User: My target is the sulfurtransferase-like selenium metabolism protein YedF from Helicobacter: MANKHLVFSSDKIGEGDLGAKVAVGFLHSLVGVSKDLLPQKVIFLNRGVLLSTHNTHIDNTQALQTLENLEKLGVEILSCQTCVEHFGAKVAVGRLTNASEVLQYLLSSQNAISF

My starting design is a 65-residue minibinder: SFDEHVAKIQALETREELNDFVRYMMEKVRQADDRGGTDPADVFFFAGIFLVIILKFAELDRLNN

Structure prediction before any mutation:
């Protein structure tokens, strides 16, 4: 596992319908990567939590299946508790995290990629 | 083209440069979306580019360990 984290602060990479499809397509492409190249963590903040949760805001069926597969490969799936509560969502894949823990990951790691 | 973007990514030497390229490519997604770009070919193109970026990050991380 590479010592790096992905951060999704949105349910899209970029914007619009294309951005939503690119986000899910990118996550799906990670399932085929050799395990030593996978990120250690995927962290969801703000609207990003809509990809990892049961919610009424988006249809995330493919995203949830993809995240389950990544979790089985050893990737930690983390969703910000405050954000999940804001959207009235419930974590479907992975676990809750908090602002202090997320800040610790972002400040202590040079290998974070944010979307 | 895809190959041209891959060549640009491979030439980057720092995580800062890669992060800048991520933001650049996110803007390209926004621009393509503005043109009505929900074509599956565009989805595969951009998803592939971001995958190559992630693999480059992993390469740089391994070289700096």

How does it sit?

Reply: Its second and third helices face the target. Binder F46, F50 and I54 cover a hydrophobic surface including target L18, V22, F26, I113 and F115, while binder D33 hydrogen-bonds to the target backbone at D17 and L18. All structures and binding outcomes here are computed predictions, not measurements.

User: The first step is T38H/A47H. Binder T38 touches target D17, and binder A47 lies against target G25. Is this an improvement?

Reply: No, predicted binding is far weaker, and no reliable pose emerges. Histidine may be too large for alanine's close fit against the target helix, though neither mutation is tested alone.

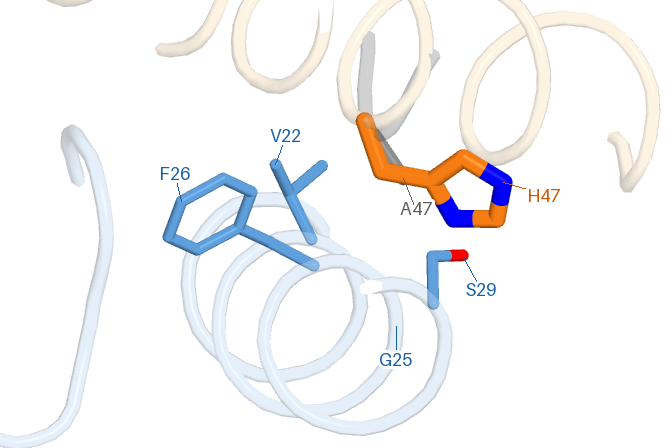
A47H near target V22, G25, F26 and S29, with the old side chain gray, the new one orange and target residues blue. Only one of the repeated predictions is pictured each time, with dashes for its possible hydrogen bonds; some don't hold up in repeat predictions, and the text doesn't count them.

User: What does N19W/D33S/L51M do to binding? Binder D33 holds the target backbone, N19 grazes target A112 and I113, and L51 grazes target F26, S29, L30 and V33.

Reply: Binding is predicted to weaken. Binder S33 keeps the hydrogen bonds, W19 meets target I113 and S114, and M51 settles against its neighbors. However, binder V22 and M26 lose target F115, which may outweigh those gains.

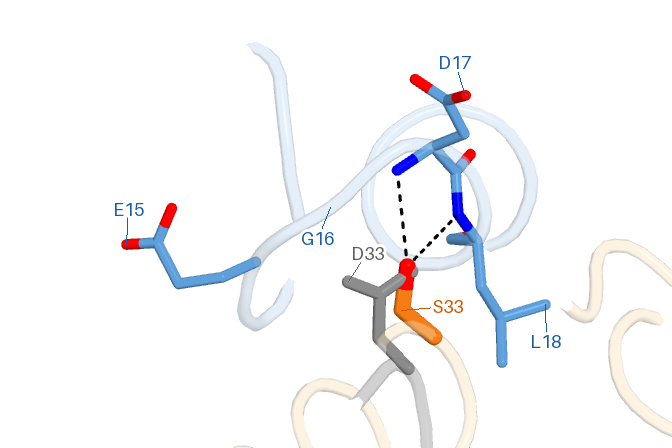
D33S beside target E15, G16, D17 and L18.

User: Could D33Y/T38H/A47W cost some grip? The original residues contact target G16 through L18, D17 and G25, respectively.

Reply: Yes, the modeled grip loosens greatly, leaving no dependable pose. Bulk at binder position 47 is again a suspect, but both variants enlarging it also carry T38H.

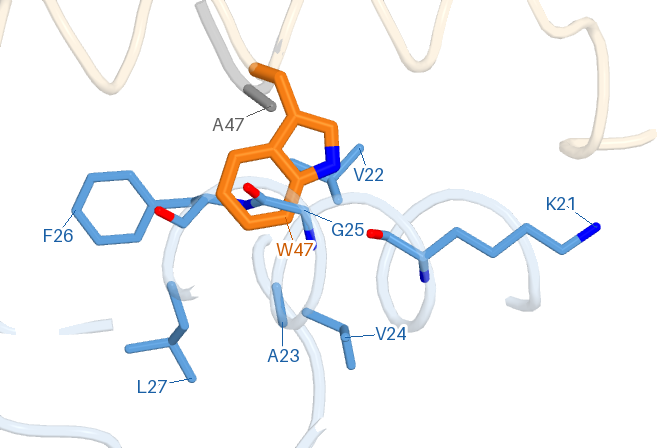
A47W laid onto the earlier pose, beside target K21 through L27.

User: Does L51P improve on the start? That leucine only brushes the target around F26 and S29.

Reply: No, it is a large predicted setback. Binder P51 does contact target F26 and S29, but proline lacks a backbone amide hydrogen and probably disrupts the binder's third helix.

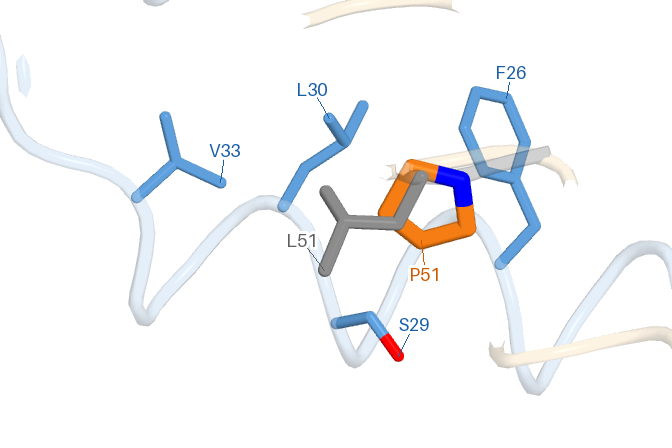
L51P facing target F26, S29, L30 and V33.

User: Binder V22 rests on target I113 and F115. What consequence does V22I have?

Reply: Predicted binding becomes much stronger, making this the working design. Binder I22 rests on target F115, while binder D61 trades its hydrogen bond to target N111 for a salt bridge to target K4. The slightly larger side chain may fill the space better and shift how the helices sit.

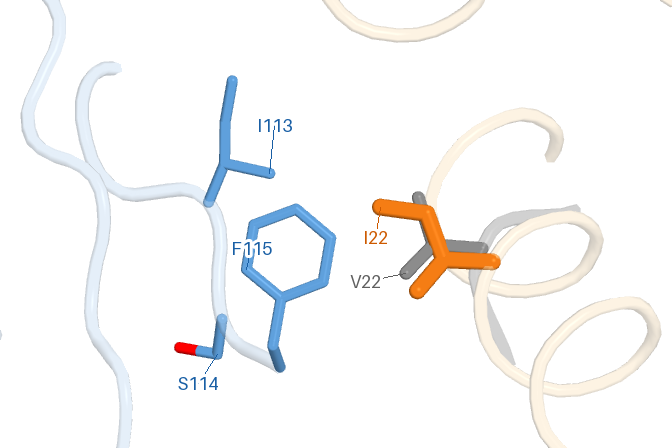
V22I beside target I113, S114 and F115.

User: Could V29Y/A32K/L51P loosen the hold? Binder V29 touches target G14 and L18, A32 skims target L18, and L51 now meets target V33.

Reply: Yes, the expected hold is far looser, with no trustworthy placement. The proline is already harmful alone, and tyrosine may add crowding at the target loop.

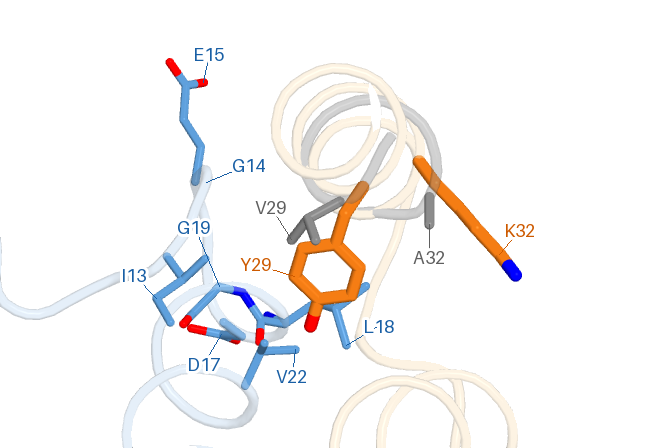
V29Y/A32K laid onto the earlier pose, near target G14, E15 and L18.

User: Is M26K/D33N an improvement? Binder M26 contacts target I13, G14 and F115, and D33 bonds to the target backbone.

Reply: No, it is predicted to be on par, so neither mutation is kept. Binder N33 preserves the hydrogen bonds, and K26 still touches target G14 and F115, perhaps because lysine's hydrocarbon stem can stand in for methionine.

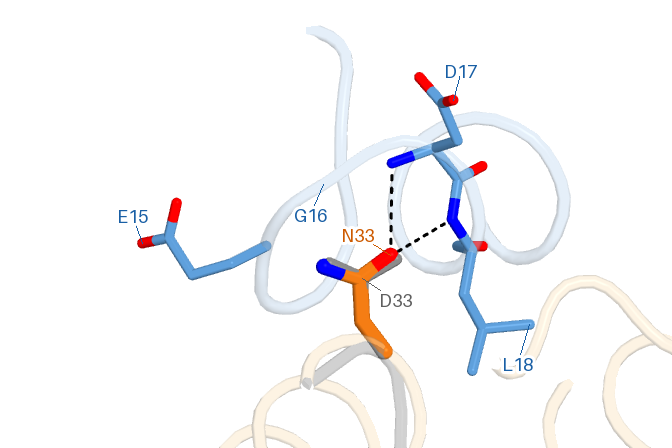
D33N beside target E15, G16, D17 and L18.

User: Binder I22 sits on target F115, and F57 on target I113. How does I22Y/F57T affect binding?

Reply: Computed binding becomes much weaker. Both new residues keep those partners, but binder M26 and F50 lose target F115. Tyrosine may wedge this patch apart, while threonine offers less hydrophobic surface.

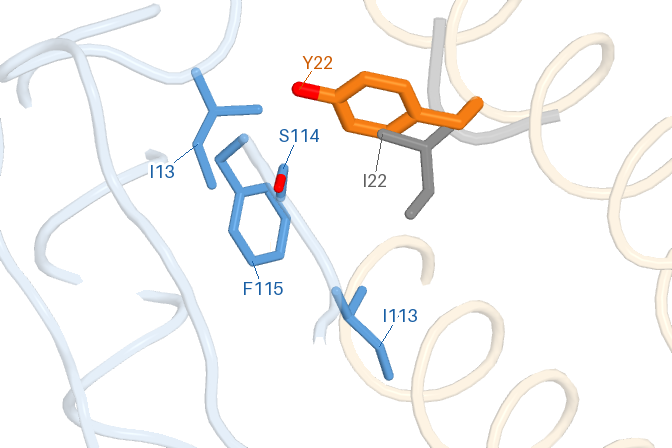
I22Y near target I13, I113, S114 and F115.

User: Might D33P/D61Y cost grip? These aspartates supply the bonds to the target backbone and the salt bridge to target K4, respectively.

Reply: Yes, predicted grip falls sharply, and the pose is uncertain. Proline probably distorts the binder's second helix, and its side chain cannot accept hydrogen bonds. Tyrosine also removes the charge needed for the bridge.

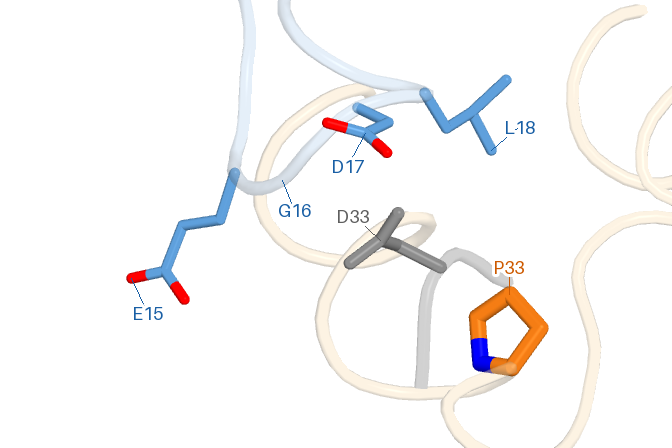
D33P laid onto the earlier pose, beside target E15 through L18.

User: Does D33P/D61E, changing those same contacts, beat the working design?

Reply: No, it is predicted to be far worse, again without a reliable pose. Glutamate preserves the negative charge, so suspicion falls on the shared proline.

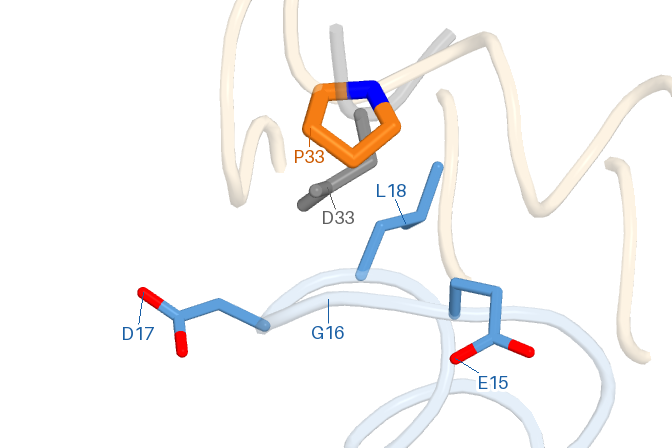
D33P near target E15, G16, D17 and L18.

User: Binder F46 covers target L18 and V22. What follows from F46I?

Reply: Modeled binding weakens greatly. Binder I46 reaches both residues, although binder T38 loses target K21. A smaller, branched side chain probably covers this surface less fully than the aromatic ring.

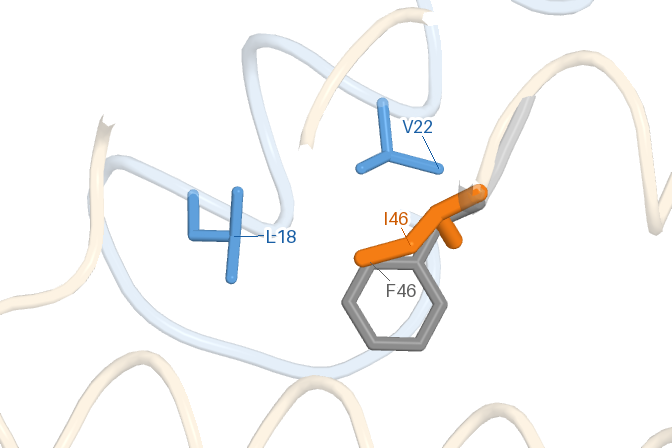
F46I against target L18 and V22.

User: Could R23H/V29Y weaken the grip? Binder R23 scarcely reaches target S114, while V29 lies against target G14 and L18.

Reply: Yes, the predicted loss is large, and no convincing pose remains. Both variants containing V29Y fare badly, suggesting limited room there, though neither isolates it.

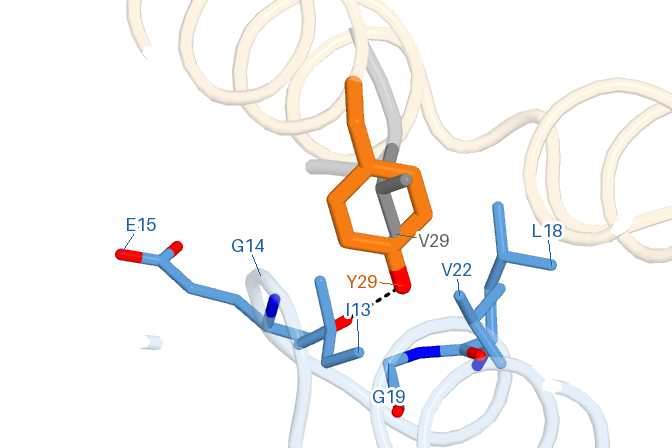
V29Y near target I13, G14, E15 and L18.

User: Is R15E/I54Y an improvement? Binder R15 hydrogen-bonds to target Q110's backbone and lies near positively charged target K4. Binder I54 touches target F26 and I113.

Reply: Yes, predicted binding improves, and both mutations join V22I in the working design. Binder E15 forms a salt bridge with target K4, while binder D61 loses its own. Binder Y54 keeps the old partners, adds target L6, L30, L37 and P39, and hydrogen-bonds to target L37's backbone. Replacing repulsion with attraction and filling a hydrophobic hollow could both contribute.

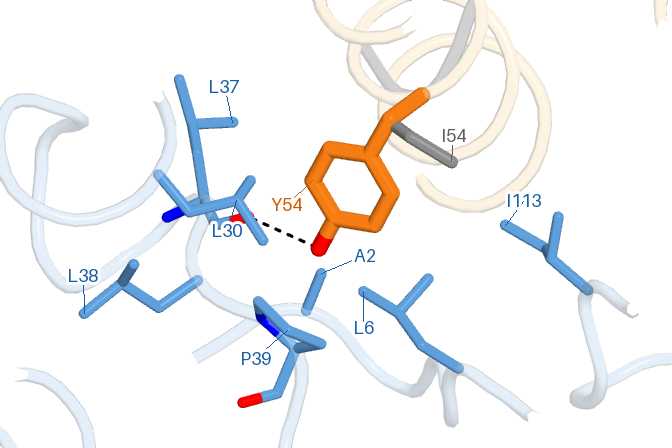
I54Y among target L6, L30, L37, P39 and I113.

User: What happens with E15Q/F46D/L55R? Binder E15 pairs with target K4, F46 covers target L18 and V22, and L55 touches target V33 and L37.

Reply: Binding is expected to be much weaker. Binder Q15 loses the salt bridge, D46 retains only target V22, and R55 hardly reaches its former partners. Placing charges against hydrophobic surfaces is probably costly.

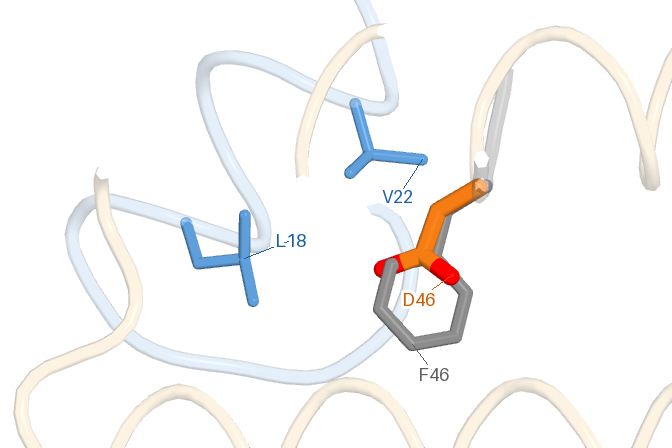
F46D against target L18 and V22.

User: Could G37E/F57I/A58V cost some hold? Binder G37 has no consistent contact, F57 touches target I113, and A58 brushes target A2 and L37.

Reply: No, the predicted hold tightens, and all three enter the working design. Binder I57 contacts target K4 and I113, V58 meets target A2, and E37 only grazes target L18. Binder D61 regains its bridge to target K4, and R62 bonds to target D36's backbone. The end of the third helix may fit better, but no single mutation can take the credit.

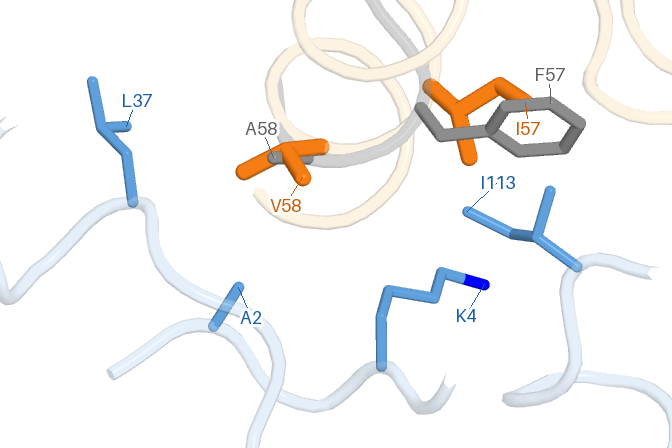
F57I/A58V near target A2, K4, L37 and I113.

User: Does D33N/I57F improve things? Binder D33 bonds to the backbone of target D17 and L18, and I57 touches target K4 and I113.

Reply: No, predicted binding is about the same, so the working design stays. Binder N33 keeps the hydrogen bonds, and F57 touches target I113. This suggests isoleucine at binder position 57 is not essential to the previous gain.

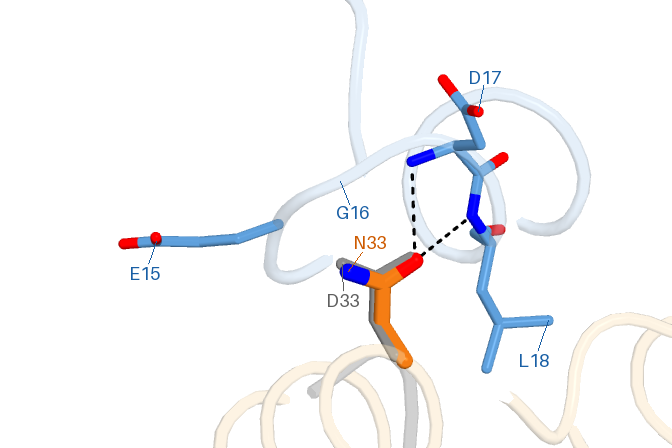
D33N alongside target E15, G16, D17 and L18.

User: Which design is best overall?

Reply: It carries R15E/V22I/G37E/I54Y/F57I/A58V, with a confidently modeled interface and far better predicted binding than the start: SFDEHVAKIQALETEEELNDFIRYMMEKVRQADDRGETDPADVFFFAGIFLVIYLKIVELDRLNN

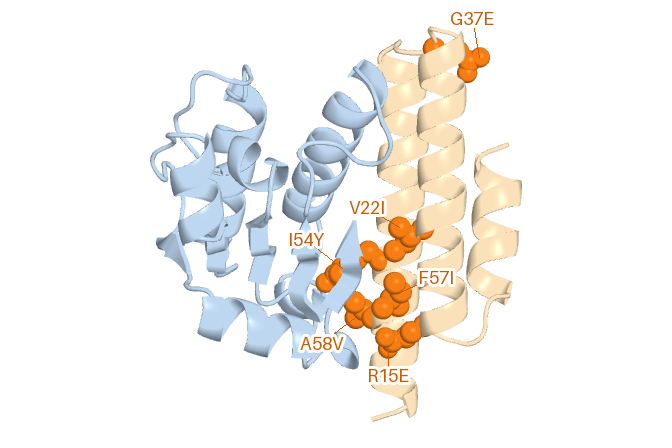
The whole final complex, with the target pale blue, the binder pale orange and side chains differing from the start as orange spheres.

User: What does this target want from a binder?

Reply: The predictions favor a closely fitted hydrophobic center. On the binder, that means isoleucine at 22 against target F115 and phenylalanine at 46 over target L18 and V22, alongside binder F50, which is never varied. Tyrosine at binder 54, an acid at 15 facing target K4, and valine at 58 also appear favorable, although each arrives with other mutations. At binder 33, aspartate or asparagine maintains the hydrogen bonds to the target backbone.

They disfavor proline in the binder's helices and isoleucine at 46. Combined mutations also argue against bulky rings at binder 22, 29 and 47, and charges at 46 and 55.